We started from a 63-residue minibinder with three helices and no settled place on its target: the modeling could not position it with confidence. That target was a Swt1-like HEPN domain-containing protein from Bacillaceae.

The target sequence: MIVTEKNADLELMKNAYGLLYEIENSLRSYIHRKMEDYYGIHWYEVAPRKEYNRPPSRTFDSLNFSDYSSYFAIYPKAFKKIPRKFLTLLHQLYPIRNKIAHNHLLTHKEFGLLEENVAFLVNFMQSNL

The starting binder: MTEDVREAVELLAEAYRKVQSGEAEEYEIPDLMDELSERLPSEEAFQEAKMRGLQRFLELYAQ

Predicted complex (target, then binder):
């Protein structure tokens, strides 16, 4: 690998990790706010799931991408009408997120998809608080 | 995709549909999730089932 290509690959993957960090934190914040607004300050324990006094086994902040993504289907009442496009673009990120987690180099096409989808999703969540 | 994951995907998609239509209570999905988490062979299989279940639900029921 020549130095110029290695530097370009490194910079691409640095940006990819940054975008992944941005979308996961945006999802966490958005879900927290919407769930708290609808179910109250104790939403994580009392939102419709198991009986009230049986707490979740993991903290909300320790959940993964697939867990956060599932909230939109589990709790439709807590979120404004989520367009199909939002969920479709979110789902498309999962295989890309897995490649990043395994330290695999993204293709130019995969990086473009990541960049475009994160931009749309973050803007949507910011605009529909 | 293994048969266990395929079955989990269909169960999740149907559960999402039932909750959205009012045929089931919202707490039934977290209960199903806990069951699948113990039944599936790995955390990776469970994460795959969750994401594929969402995709399946979108394909069949959501607009």
């Amino acid at each position: 690998m020549i130095v110029t290509e290695k530097n370009a690959d490194l910079e691409l993957m640095k940006n990819a990790y940054g975008l992944l960090y941005e979308i996961e934190n945006s999802l966490r914040s958005y879900i927290h706010r919407k769930m708290e607004d609808y179910y109250g300050i104790h939403w994580y324990e009392v939102a419709p799931r198991k009986e009230y006094n049986r707490p979740p086994s993991r903290t909300f902040d320790s959940l993964n991408f697939s867990d956060y993504s599932s909230y939109f289907a589990i709790y439709p009442k807590a979120f404004k009408k989520i367009p199909r496009k939002f969920l479709t673009l979110l789902h498309q990120l999962y295989p890309i997120r897995n490649k990043i987690a395994h330290n695999h180099l993204l293709t130019h096409k995969e990086f473009g998809l990541l960049e475009e989808n994160v931009a749309f999703l973050v803007n949507f969540m910011q605009s529909n608080l | 995709m293994t048969e266990d994951v395929r079955e989990a995907v269909e169960l999740l998609a149907e559960a999402y549909r039932k909750v959205q239509s009012g045929e089931a209570e919202e707490y039934e999905i977290p209960d199903l999730m806990d069951e699948l988490s113990e039944r599936l062979p790995s955390e990776e299989a469970f994460q795959e089932a969750k994401m594929r279940g969402l995709q399946r639900f979108l394909e069949l029921y959501a607009q």

Every structure here was modeled, so take each effect on binding as a prediction rather than a measurement.

## Step 1: Positions 31 and 54

We began with D31->N/L54->F, removing a charge from binder helix 2 and adding an aromatic ring to helix 3. Neither original residue had dependable contacts. All told, the variant was predicted to bind more weakly than the start. Its placement was also uncertain, leaving no structural explanation, and the start remained the current lead.

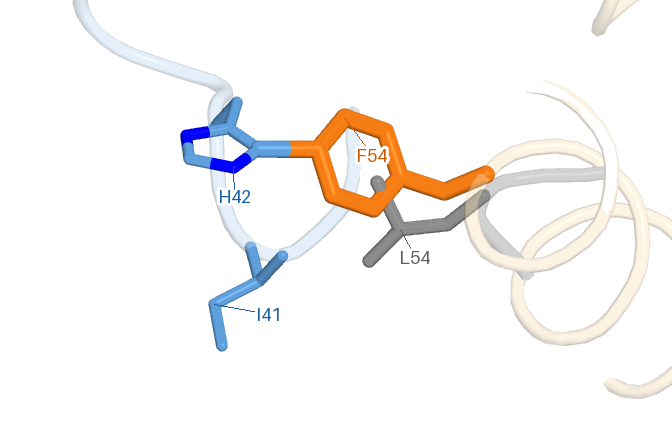
Binder L54->F near target I41 and H42, with the old binder laid onto the new pose, the old side chain gray, the new one orange and target residues blue. Each close-up shows one of several predicted models, with close polar atoms joined by dashes; the text counts only contacts that most of the models share.

## Step 2: Positions 34 and 50

D34->Y/K50->R replaced an acid on helix 2 with tyrosine and a lysine on helix 3 with arginine, both at sites with no known partners. Once these mutations were made, the predicted interaction was undermined. Keeping the positive charge at binder position 50 was not enough, and no reliable pose showed why.

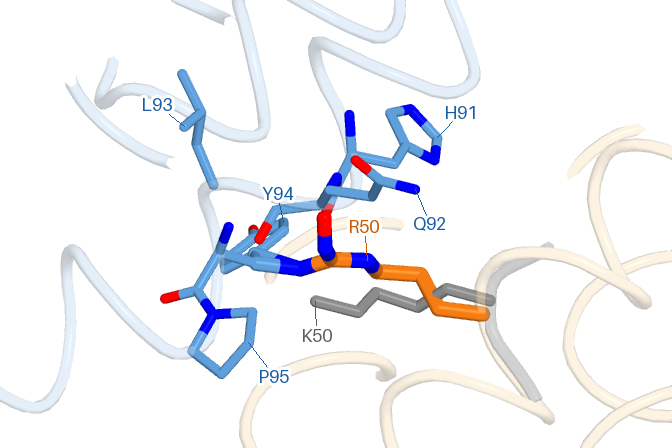
Binder K50->R near target H91 and Y94, with the old binder laid onto the new pose.

## Step 3: The same pair

D34->I/K50->S neutralized both sites, one with a branched hydrocarbon and one with a small hydroxyl group. Now, when it came to this pair, computed binding got worse. The binder still had no clear placement, and we kept the start.

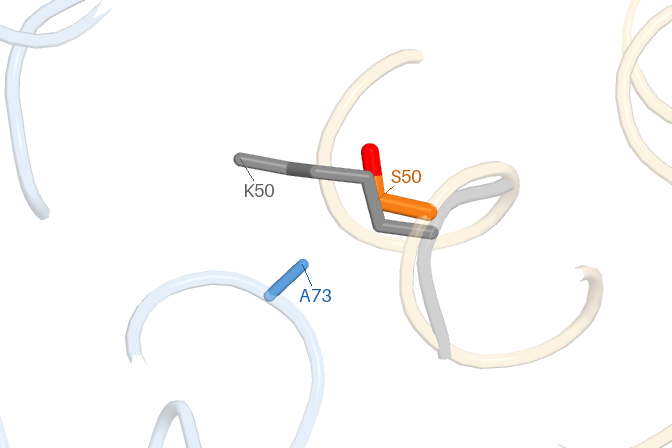
Binder K50->S near target A73, with the old binder laid onto the new pose.

## Step 4: Positions 27 and 51

Y27->D/M51->F traded a ring for an acid on helix 2 and a flexible methionine for a ring on helix 3. What the originals touched was unknown. Our calculations indicated that the pair disfavored complex formation. Without a trustworthy pose, we could not blame either mutation.

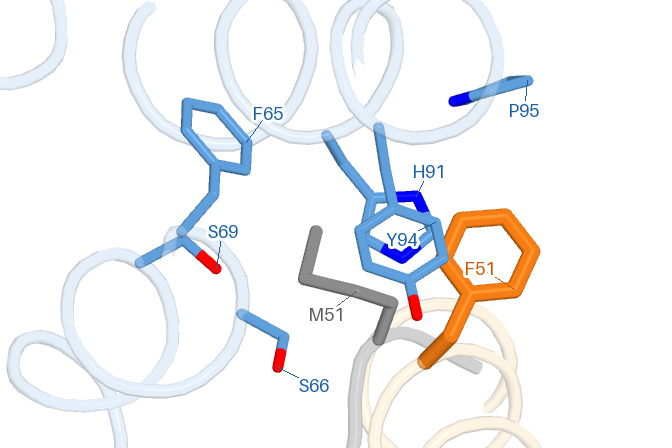
Binder M51->F with target F65, H91 and Y94.

## Step 5: Positions 26, 34 and 54

E26->M/D34->E/L54->V removed one acid from helix 2, lengthened another, and shortened a nonpolar side chain on helix 3. With these mutations, the modeled complex seemed more loosely bound. Contacts were uncertain both before and after, so the cause stayed open.

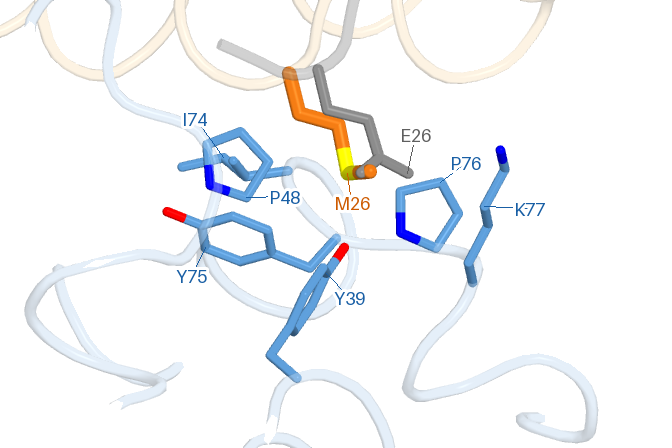
Binder E26->M with target Y39, P48, I74 and Y75.

## Step 6: Positions 29, 48 and 51

I29->Q/E48->A/M51->F made a helix 2 site polar, while helix 3 lost an acid and gained a ring. The trio made predicted binding about the same, and the start stayed the current lead. A tie between two designs without settled poses said little about what these positions tolerated.

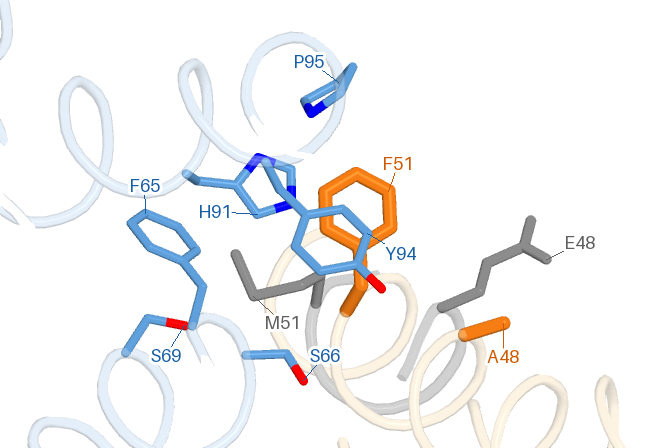
Binder M51->F/E48->A with target F65, S66, H91 and Y94.

## Step 7: Along helix 3

E48->R/M51->Q/L58->G reversed a charge, introduced an amide and removed a side chain, again at sites without assignable partners. All told, this variant was computed to bind more weakly. Glycine tends to destabilize helices, which may have contributed, but no dependable interface let us check.

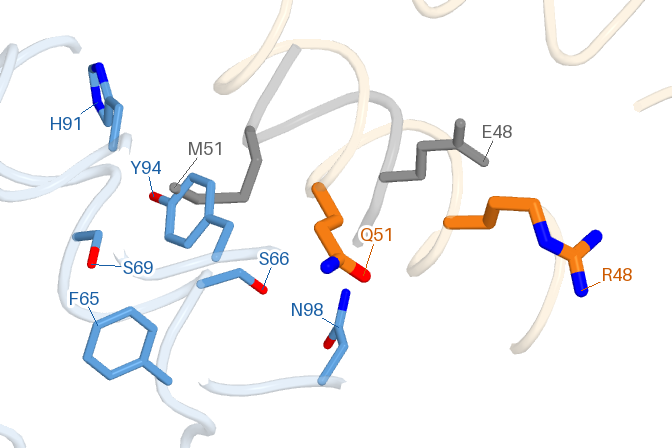
Binder M51->Q/E48->R with target F65, H91, Y94 and N98.

## Step 8: Positions 27, 50 and 58

Y27->L/K50->H/L58->V put leucine on helix 2, and a mostly neutral histidine and a smaller valine on helix 3. Once they were in, the modeled interaction was weakened. Neither version sat reliably enough to explain the difference, so the start was retained.

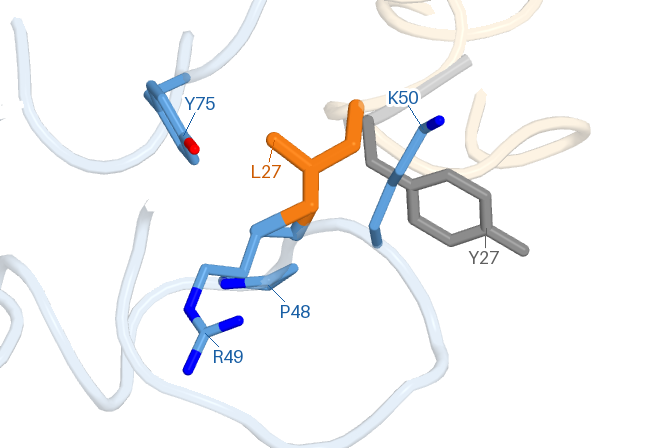
Binder Y27->L near target P48, R49 and K50, with the old binder laid onto the new pose.

## Step 9: Positions 27, 30 and 43

Y27->D/P30->L/E43->D placed an acid and a leucine on helix 2 and shortened an acid on helix 3. None of the old residues had established contacts. When it came to this combination, predicted binding got far better, and it became the current lead.

We now had a confident pose. Binder D27 rested against target K50, L30 nestled against target P48 and I74, and D43 only grazed target N64. Leucine plausibly helped twice, covering a nonpolar patch and restoring the backbone hydrogen-bond donor that proline lacks. Still, the three mutations arrived together, so none could claim the gain alone.

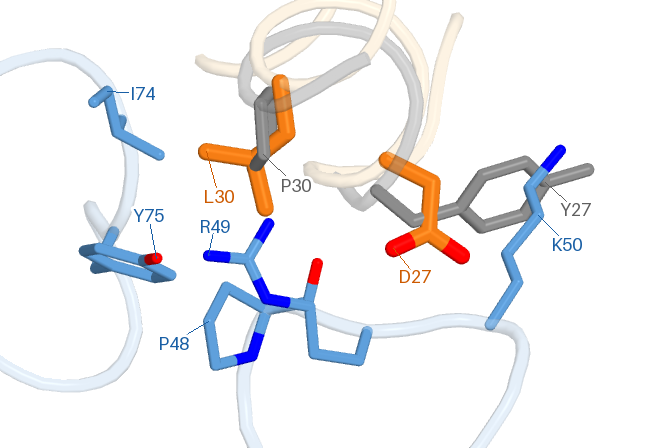
Binder P30->L/Y27->D with target P48, K50 and I74.

## Step 10: Positions 20, 51 and 54

Next came Q20->Y/M51->E/L54->F. Binder Q20, on helix 1, touched target P76, and L54 brushed target S69 and A73. Binder M51 lay against target F65, S66, S69 and Y94, with its backbone hydrogen-bonded to H91. Our calculations indicated that the mutations strongly disfavored complex formation. The pose became uncertain. Putting a charge beside aromatic rings was a likely cost, though either added ring could also have interfered.

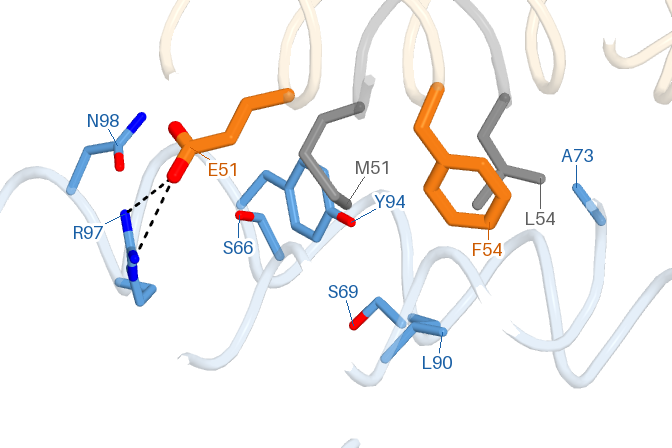
Binder M51->E/L54->F with target S66, S69, A73 and Y94.

## Step 11: Neighbors on helix 2

I29->Q/L30->K made two nonpolar residues polar. Both had touched target I74, and binder L30 also met target P48. With this pair, the modeled complex seemed far more loosely bound, and its placement was no longer reliable. An amide and a charged amine were probably poor covers for that hydrophobic patch.

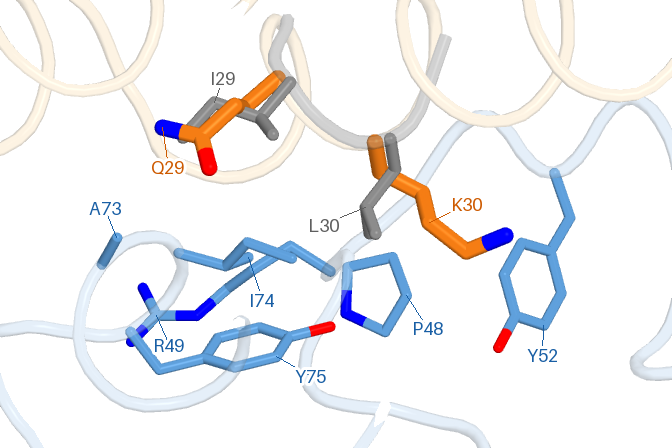
Binder L30->K/I29->Q with target P48, I74 and Y75.

## Step 12: Positions 27, 29 and 54

D27->E/I29->F/L54->F enlarged three side chains. The first had contacted target K50, the second target I74, and the third, lightly, target S69 and A73. The mutations made predicted binding far weaker. No clear pose survived. Since charge and polarity changed little, crowding was a reasonable guess.

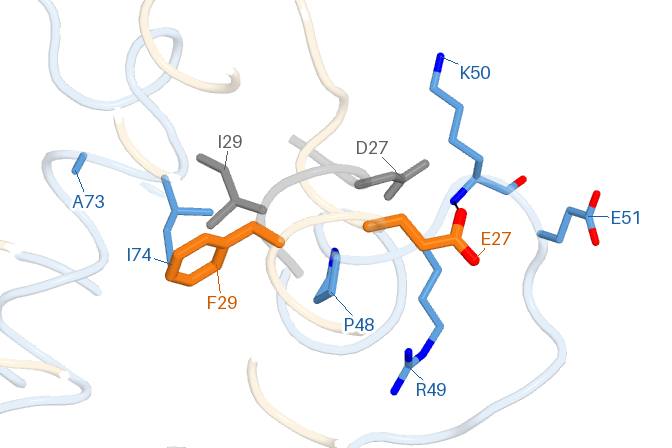
Binder D27->E/I29->F with target P48, K50 and I74.

## Step 13: Positions 50 and 60

K50->Q/L60->E changed helix 3. Binder K50 had hydrogen-bonded to target S66 and formed a salt bridge with target D67, while L60 had no consistent partner. All told, the variant was predicted to bind far more weakly, with no dependable placement. Glutamine could not supply that salt bridge, a likely cost, although replacing L60 might also have disturbed the binder's own fold.

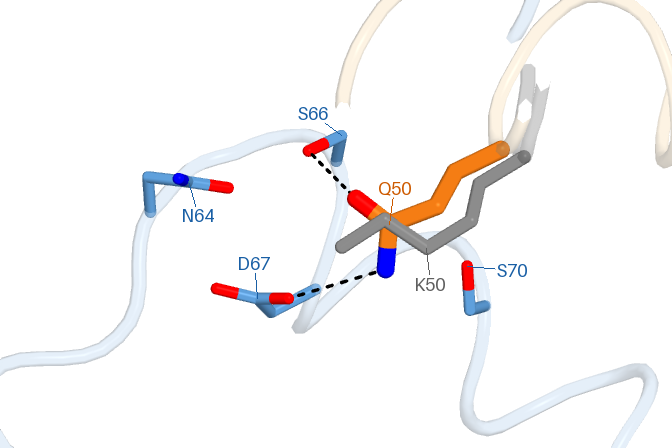
Binder K50->Q with target N64, S66, D67 and S70.

## Step 14: Positions 27 and 51

D27->E/M51->E lengthened the acid beside target K50 and replaced the methionine lying against target F65 and Y94. Once both were made, the predicted interaction was severely undermined, and the pose lost definition. As in step 10, the cost of stripping water from a glutamate at binder position 51 was a plausible reason.

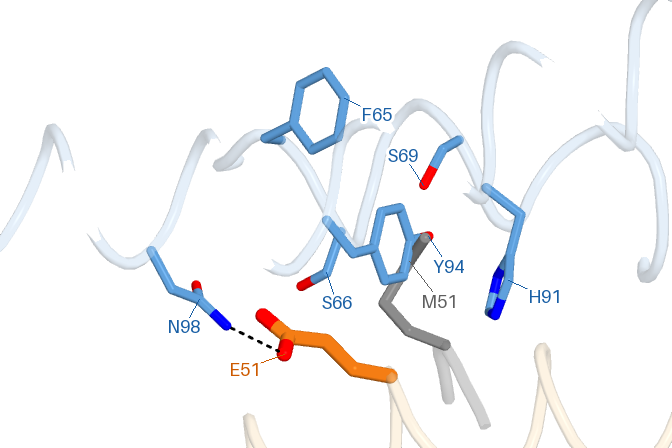
Binder M51->E with target F65, S69, H91 and Y94.

## Step 15: Positions 47 and 54

Q47->H/L54->I altered two helix 3 residues, a glutamine lying against target N64 and S66 and a leucine skimming target S69 and A73. Now, with this pair, computed binding got better, and both mutations entered the current lead.

Binder H47 kept those neighbors and added a hydrogen bond to target S66, while I54 settled against target S69. Farther away, binder Q20 gained hydrogen bonds to the backbone of target F72 and A73. A closer fit along the serine-bearing target helix may have explained the gain, though neither mutation was tested alone.

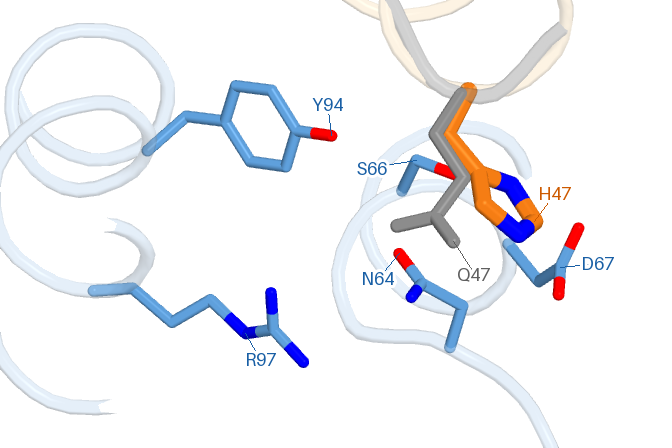
Binder Q47->H with target N64, S66 and D67.

## Step 16: Positions 47 and 51

H47->Q/M51->E removed the histidine bonded to target S66 and the methionine set among target F65, S66, S69, H91 and Y94. Our calculations indicated that this heavily disfavored complex formation, and the binder could no longer be placed reliably. Glutamine at position 47 had supported a clear pose earlier, so suspicion fell mainly on the glutamate.

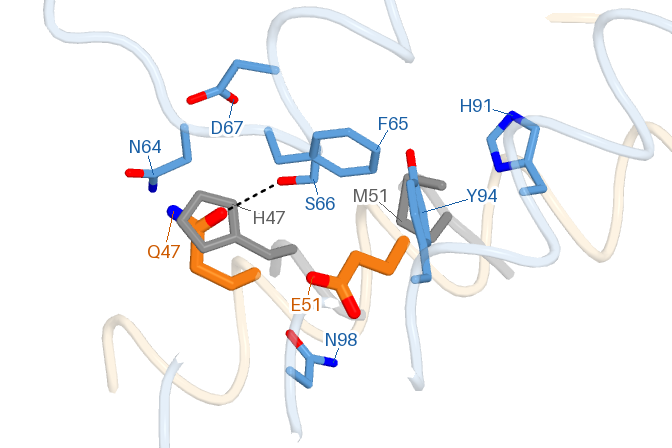
Binder M51->E/H47->Q with target N64, F65, S66 and Y94.

## Step 17: Positions 26 and 27

E26->P/D27->Y removed two acids early in helix 2. Binder E26 had a hydrogen bond to target Y39, a salt bridge with target K50, and contact with I74 and Y75. Binder D27 also touched target K50. With these mutations, the modeled complex seemed more tightly bound, and this became the current lead.

Binder P26 lay against target P48 and Y75. Binder Y27 covered target P48 and R49 and made a backbone-to-backbone hydrogen bond with P48. Meanwhile, binder Q20 lost its links to target F72, A73 and P76. Fitting rings against the target loop apparently outweighed those losses and the salt bridge. Proline is also generally easier to accommodate at a helix's beginning than farther in, as at position 30.

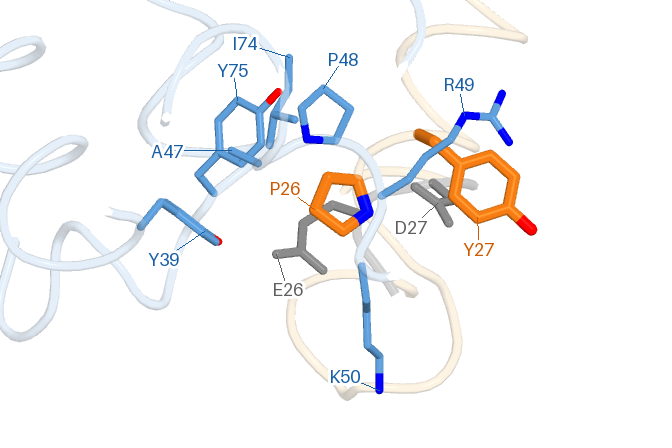
Binder E26->P/D27->Y with target P48, R49, K50 and Y75.

## Step 18: Positions 27, 47 and 51

Y27->D/H47->Q/M51->F changed the tyrosine on target P48 and R49, the histidine on target N64 and S66, and the broadly connected methionine. Together they made predicted binding far weaker.

This time we could inspect the pose. Binder D27 hydrogen-bonded to the backbone of target R49 and K50, and Q47 still bonded to target S66. But binder F51 touched only target H91 and Y94, binder K50 lost target S66, and I54 shifted from target S69 to H91. The rigid ring may have displaced helix 3, and new contacts elsewhere did not compensate.

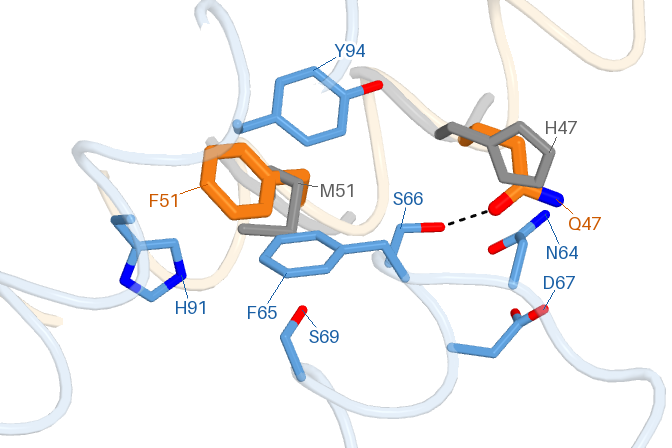
Binder M51->F/H47->Q with target F65, S66, S69, H91 and Y94.

## Step 19: Positions 27 and 62

Y27->V/A62->W shrank the residue covering target P48 and R49 and enlarged a loop alanine whose backbone hydrogen-bonded to target R84. All told, the variant was predicted to bind more weakly and was set aside. Binder V27 kept the backbone bond and contact with target P48 but exchanged target R49 for K50. Binder W62 leaned on target R84 without the hydrogen bond. Either trade could have been responsible.

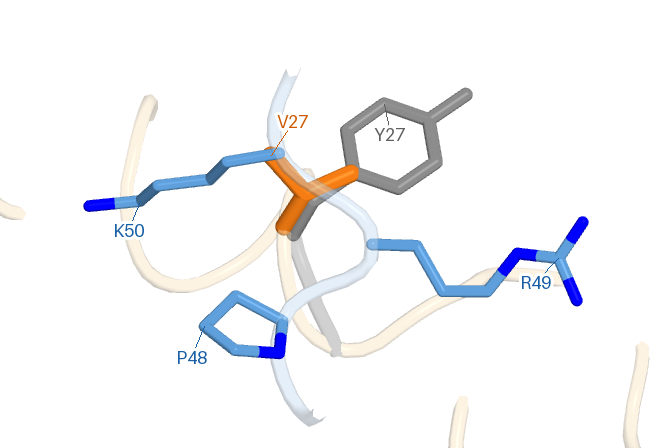
Binder Y27->V with target P48, R49 and K50.

## The resulting design

The best design came from step 17 and was predicted to bind far better than the start. It carried E26->P/P30->L/E43->D/Q47->H/L54->I, with position 27 back at its original tyrosine.

Its sequence: MTEDVREAVELLAEAYRKVQSGEAEPYEILDLMDELSERLPSDEAFHEAKMRGIQRFLELYAQ

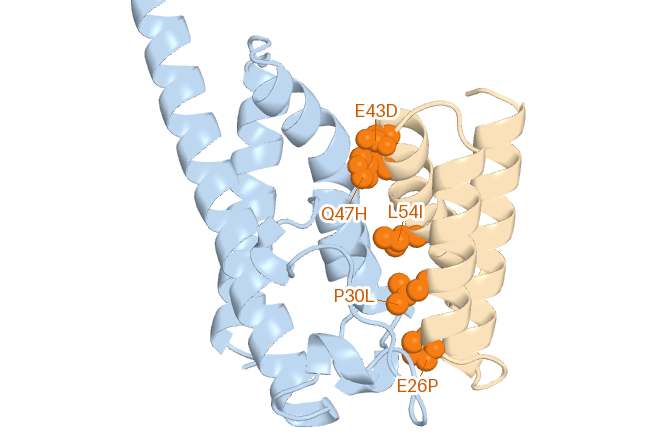
The whole final complex, with the target pale blue, the binder pale orange and side chains that differ from the start as orange spheres.

So what did this target want? On binder helix 2, the predictions favored a largely nonpolar face against target P48, I74 and Y75: proline at 26, tyrosine at 27, and aliphatic side chains at 29, 30 and 33. Beside them, binder D31 and D34 formed salt bridges with target R54.

On helix 3, they favored histidine at 47 for target S66, lysine at 50 for target S66 and D67, flexible methionine at 51 among target F65, H91 and Y94, and isoleucine at 54 against target S69. Binder Y16, V19, Q55, L58 and the backbone of A62 completed the interface.

The combinations they disfavored included glutamate at 51, polar residues at 29 and 30, phenylalanine at 29, 51 or 54, or loss of the positive charge at 50, most clearly once the binder had a defined pose. Because every step combined mutations, these preferences remained inferences about each position.